Q: The target is riboflavin kinase from Devosia riboflavina: MGIRLSGCVIHGDKRGRKLGFPTANLSIAPGVELPPDGVYSCIVWLPGQTTHHGATASVGNNPTFDDVKERRVEIYIHDFDGTLYGHELNICLLTRLRDMRRFSGLDDLTGQTERDVAQSRAMLAHHALTGLLP

The starting antibody Fv, with heavy (HC) and light (LC) chains each numbered sequentially, is: VH: QVQLVQSGAEVKKPGASVKVSCKASGYTFTDYYMNWMRQAPGQGLEWMGWINPDSGNTKYAQKFQGRVTFTLDTSISTAYMELSRLRSDDTAVYYCAREGDYEGYFDYWGQGTLVTVSS VL: DVVMTQSPLSLPVTLGQPASISCRSSQSLLHRSGKTYLHWYLQKPGQSPQLLIYLGSNRASGVPDRFSGSGSGTDFTLKISRVEAEDVGVYYCMQALQWPYTFGQGTKLEIK

A: Every structure and binding outcome here is a prediction, with no measurement behind it.

Q: What does HC Y33N + HC D54T + HC N57Q + LC H31R do?

A: It is predicted to weaken binding greatly, so the start remains the parent sequence. Originally, HC Y33 meets target R15, HC D54 meets target H11 and G12, and HC N57 meets target F65. LC H31 lies against target L106 and D107 and hydrogen-bonds to T110. The mutant cannot be placed reliably, and no single mutation can be blamed.

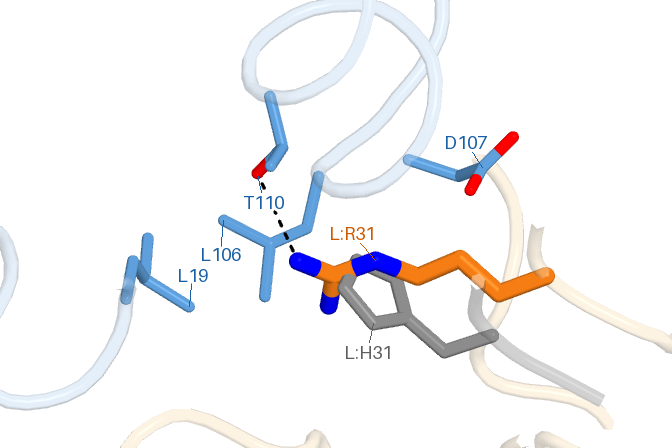
LC H31R beside target L106, D107 and T110, with the old side chain gray, the new one orange and target residues blue. Throughout, dashed lines are the polar contacts of just the one model drawn; the text counts only contacts that most of the models share.

Q: What about HC D54Y + N57G + K59T + Q62D?

A: This design is predicted to bind more tightly and becomes the parent sequence. HC Y54 trades a hydrogen bond for contact along target H11, G12 and D13. HC G57 lets go of target F65, which HC L72 and T74 now meet. HC T59 removes a positive charge near target R102, plausibly easing repulsion, while HC D62 makes no lasting contact. Their contributions cannot be separated.

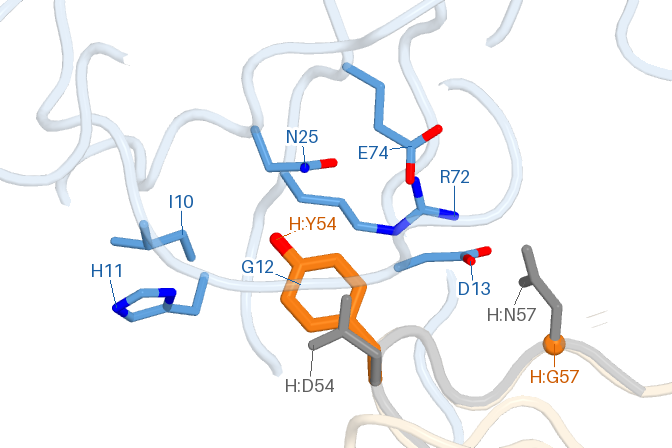
HC D54Y + N57G near target H11, G12 and D13, with the old binder overlaid on the new pose.

Q: And HC Y54D + HC G104D + LC S33Y?

A: Predicted binding is essentially unchanged, and the parent sequence stays. HC D54 hydrogen-bonds to target H11 and R72. Two idle positions also engage: HC D104 pairs with target K18, and LC Y33 reaches target L19, T110 and E114. However, HC D101 loses its own salt bridge to that lysine, so gains and losses may cancel.

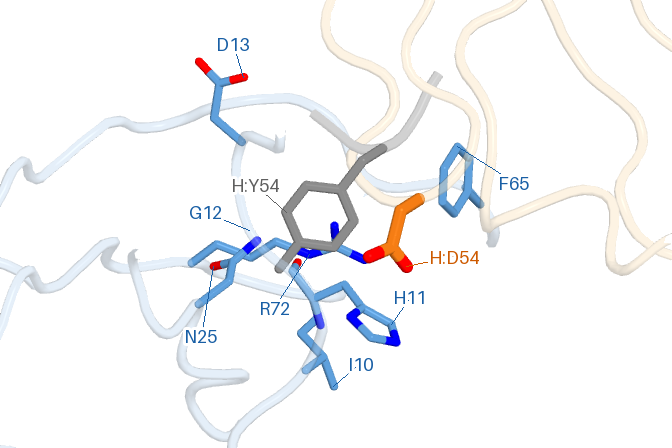
HC Y54D among target H11, F65 and R72.

Q: How does HC Y54D + LC S33Y + LC A96H fare?

A: It is inferior by the score and is dropped. LC Y33 hydrogen-bonds to target E114, and LC H96 presses against target L106, which alanine only grazed. HC D54 keeps target H11 but gives up G12 and D13. That loss, or a polar ring beside leucine, may outweigh the gains.

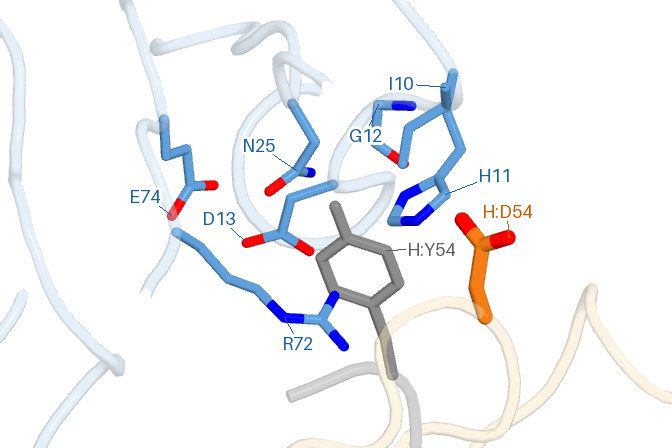
HC Y54D beside target H11, G12 and D13.

Q: What happens with HC Y54D + LC Q98R?

A: The pair is predicted to destabilize the complex, so the parent sequence stands. HC D54 hydrogen-bonds to target H11, and LC R98 turns a glancing contact with target S104 into a hydrogen bond. These may not repay the tyrosine's broader coverage and a lost contact between HC T74 and target F65.

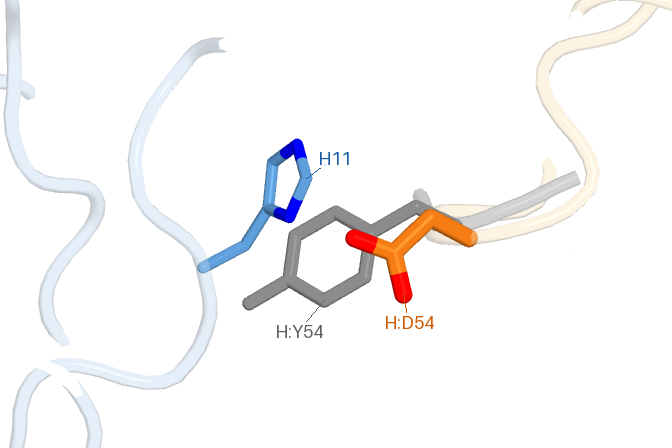
HC Y54D at target H11, with the old binder overlaid on the new pose.

Q: What about HC N52R + HC Y54D + HC G104D + LC S33Y?

A: This set is predicted to strengthen binding, and all four mutations carry forward. HC N52 hydrogen-bonded to target D13, whereas arginine forms salt bridges with both D13 and E74. HC D104 pairs with target R15, and LC Y33 again bonds to target E114. The same set without HC N52R is neutral, so arginine earns credit in this background, perhaps by offsetting the charge of HC D54 near those two target acids.

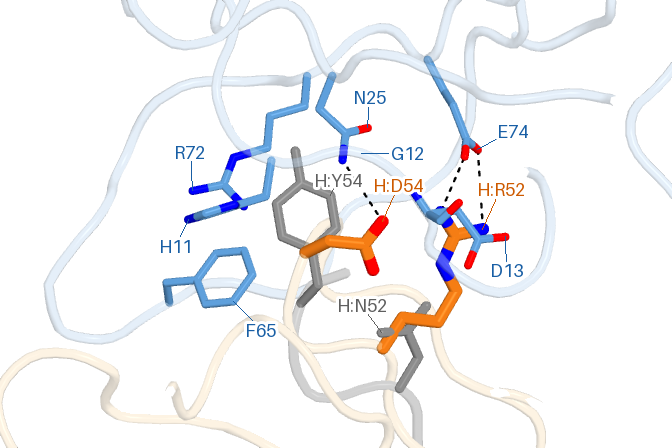
HC Y54D + N52R near target H11, D13, R72 and E74.

Q: And HC W50D + HC G56M + LC Q98R?

A: The design is predicted to bind more weakly and is set aside. HC D50 forms a salt bridge with target R15, which tryptophan only brushed, LC R98 bonds to target S104, and HC M56 makes little contact. But the binder shifts, leaving HC R52 less engaged with target D13 and close to the positive target R15, which may explain the cost.

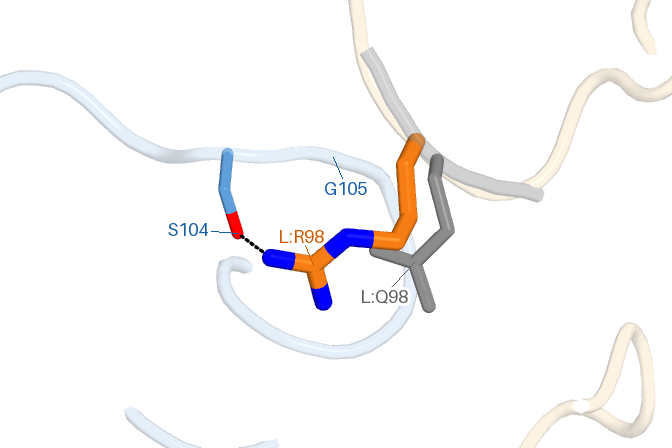
LC Q98R beside target S104 and G105.

Q: What does HC R52Y do alone?

A: It is predicted to weaken binding slightly, so arginine stays. Tyrosine gives up the salt bridges to target D13 and E74 for a hydrogen bond to the backbone of target K14. HC D101 also pairs with that lysine, possibly softening the loss.

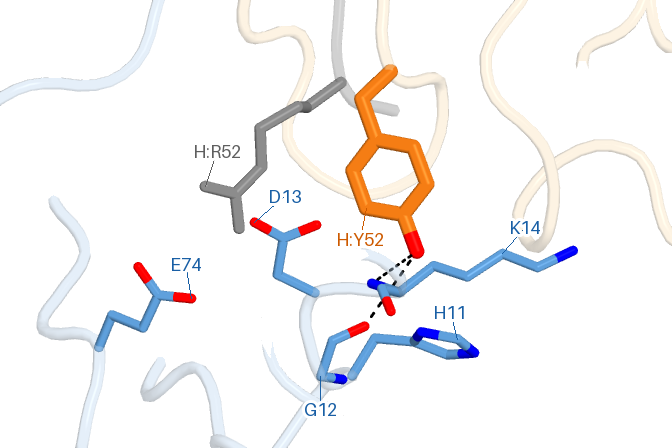
HC R52Y near target D13, K14 and E74.

Q: How about HC G56M + LC H31Y + LC R32H?

A: It is far inferior by the score and is discarded. In the parent sequence, HC G56 only skims target F65, but LC H31 and R32 grip a target helix through hydrogen bonds to T110 and D107 and a salt bridge to E114. No dependable arrangement emerges for the mutant. Both designs replacing LC H31 suffer badly, suggesting that histidine fits closely here, though neither isolates it.

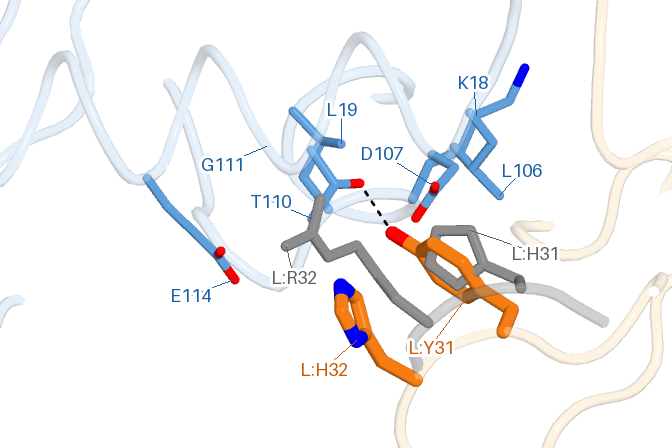
LC H31Y + R32H beside target L106, D107, T110 and E114.

Q: What comes of HC R52N + S55E + D104G?

A: This design is predicted to bind slightly more tightly and becomes the parent sequence. HC positions 52 and 104 lose their salt bridges. HC E55 gains one with target R72, which serine scarcely reached, despite lying near target E74. HC D101 and E103 both regain pairing with target K18, so the redistributed charges may narrowly repay the losses.

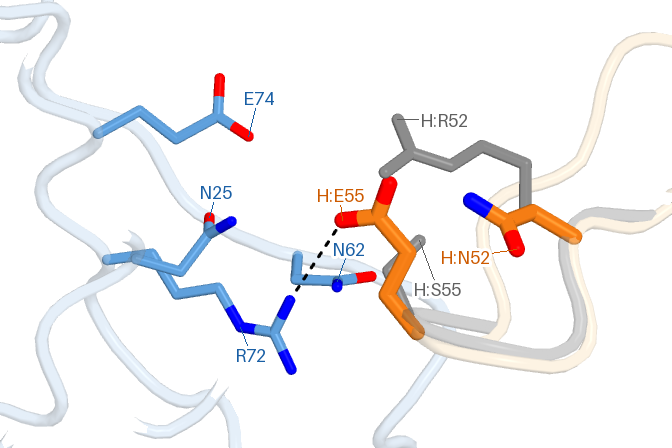
HC S55E + R52N near target N25, R72 and E74, with the old binder overlaid on the new pose.

Q: And HC G56S by itself?

A: Predicted binding holds level, and the mutation is not kept. Neither glycine nor serine makes a consistent target contact, which fits a position tolerant of a small side chain.

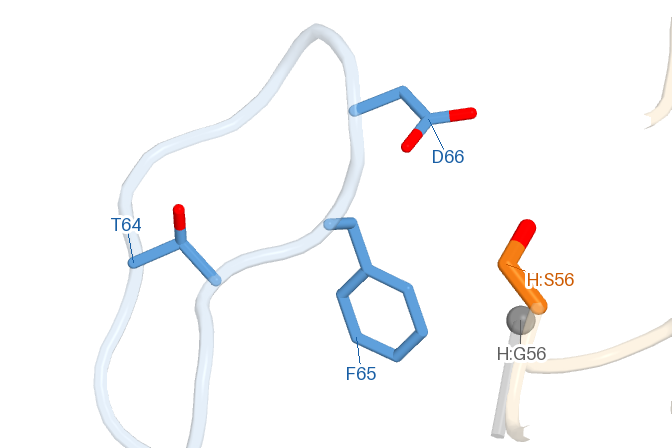
HC G56S with target T64, F65 and D66.

Q: What about HC Q65E + HC G104L + LC Q98Y?

A: It is comparable by the score, leaving the parent sequence in place. HC L104 adds a hydrophobic contact with target L106, while LC Y98 loses glutamine's hydrogen bond to target S104, possibly an even trade. HC position 65 stays unengaged.

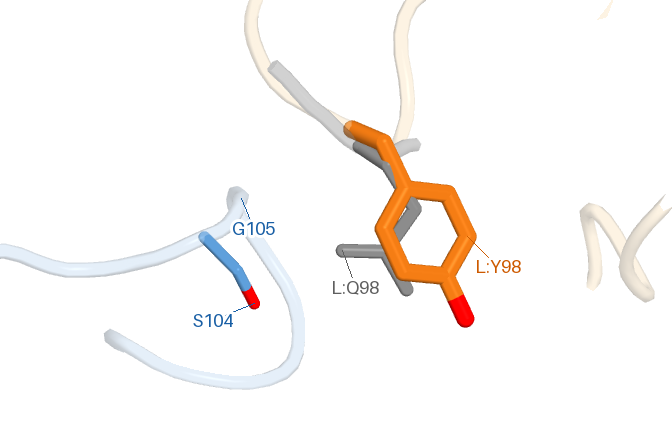
LC Q98Y near target S104 and G105.

Q: How does HC N52Y + E55S compare?

A: The complex is predicted to be about as stable, and neither mutation is adopted. HC Y52 just grazes target K14, where asparagine had no regular partner. HC S55 loses the salt bridge to target R72 but also removes a negative charge near target E74, and these effects may balance.

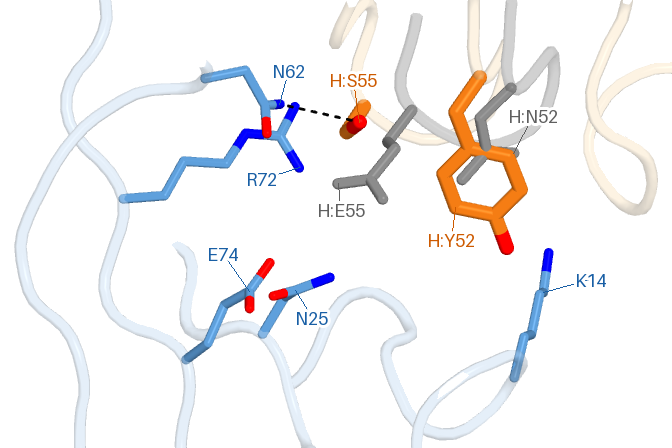
HC E55S + N52Y among target K14, R72 and E74.

Q: What does HC G56S + HC T59F + LC Q98Y do?

A: It is predicted to stabilize the complex slightly, and all three carry forward. Unlike threonine, HC F59 rests against target R102, and aromatic rings generally suit arginine's flat, charged end. HC S56 has no partner, and LC Y98 forfeits the hydrogen bond to target S104. Since those two mutations also appear in neutral designs, phenylalanine is the likeliest contributor, though it is never tested alone.

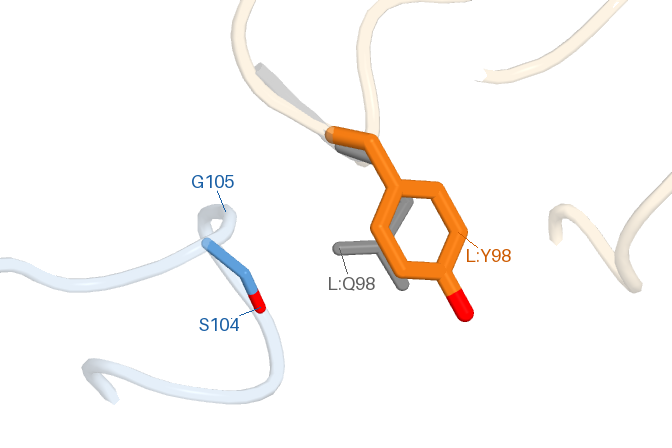
LC Q98Y alongside target S104 and G105.

Q: And HC E103Y?

A: This mutation is predicted to weaken binding, so glutamate stays. Tyrosine still touches target K18 but cannot form a salt bridge, and HC D101 loses its bridge to the same lysine. New contacts with target N62 and F65 apparently do not compensate, suggesting that charge matters more than bulk here.

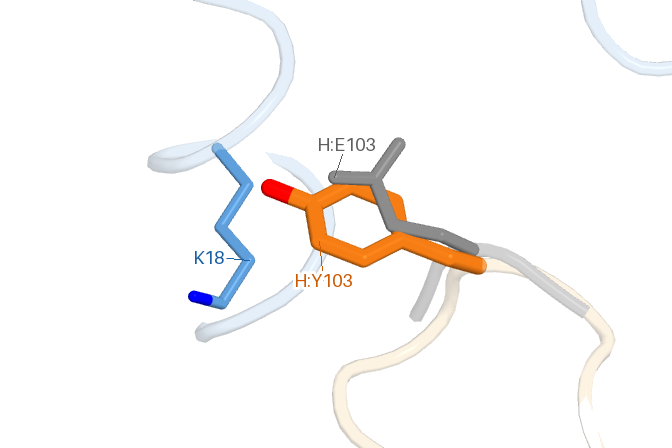
HC E103Y beside target K18.

Q: Which design is best overall?

A: The one carrying HC S55E + G56S + N57G + K59F + Q62D and LC S33Y + Q98Y relative to the start. It is predicted to bind far more tightly than the starting antibody, with moderate confidence in the modelled interface.

Its sequence is: VH: QVQLVQSGAEVKKPGASVKVSCKASGYTFTDYYMNWMRQAPGQGLEWMGWINPDESGTFYADKFQGRVTFTLDTSISTAYMELSRLRSDDTAVYYCAREGDYEGYFDYWGQGTLVTVSS VL: DVVMTQSPLSLPVTLGQPASISCRSSQSLLHRYGKTYLHWYLQKPGQSPQLLIYLGSNRASGVPDRFSGSGSGTDFTLKISRVEAEDVGVYYCMQALYWPYTFGQGTKLEIK

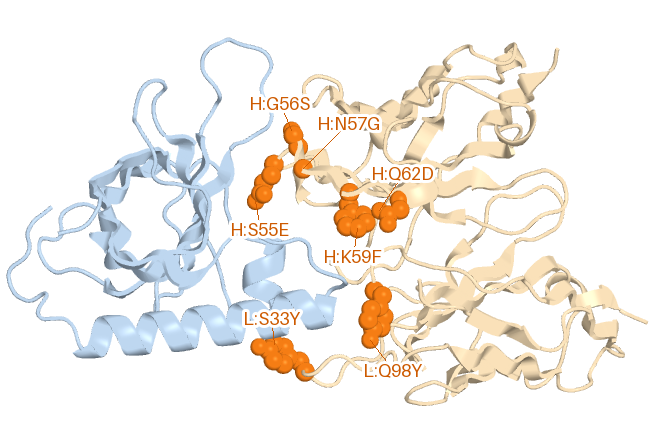
The whole final complex, with the target pale blue, the binder pale orange and side chains that differ from the start as orange spheres.

Q: What does this target want from a binder?

A: The predictions favor a light chain that holds the target helix from L106 to E114, with histidine at LC 31, arginine at LC 32 facing the acids, and tyrosines at LC 33 and 37. LC L97 and W99 add backbone hydrogen bonds to target L106 and S104.

On the heavy chain, they favor acids facing the target's basic residues, most clearly HC E103, alongside D101, at target K18. HC D31 likewise pairs with target K14, and HC E55 with target R72, although that bridge appears dispensable. Target R102 seems to prefer aromatic HC F59 and acidic HC D62 to a nearby lysine, while HC Y33 and Y102 meet target R15.

The predictions argue against removing the charge at HC 103 and, less directly, against replacing LC H31 or R32, or placing arginine at LC 98. They also caution against judging a mutation by its new contacts alone, since these often come with losses elsewhere.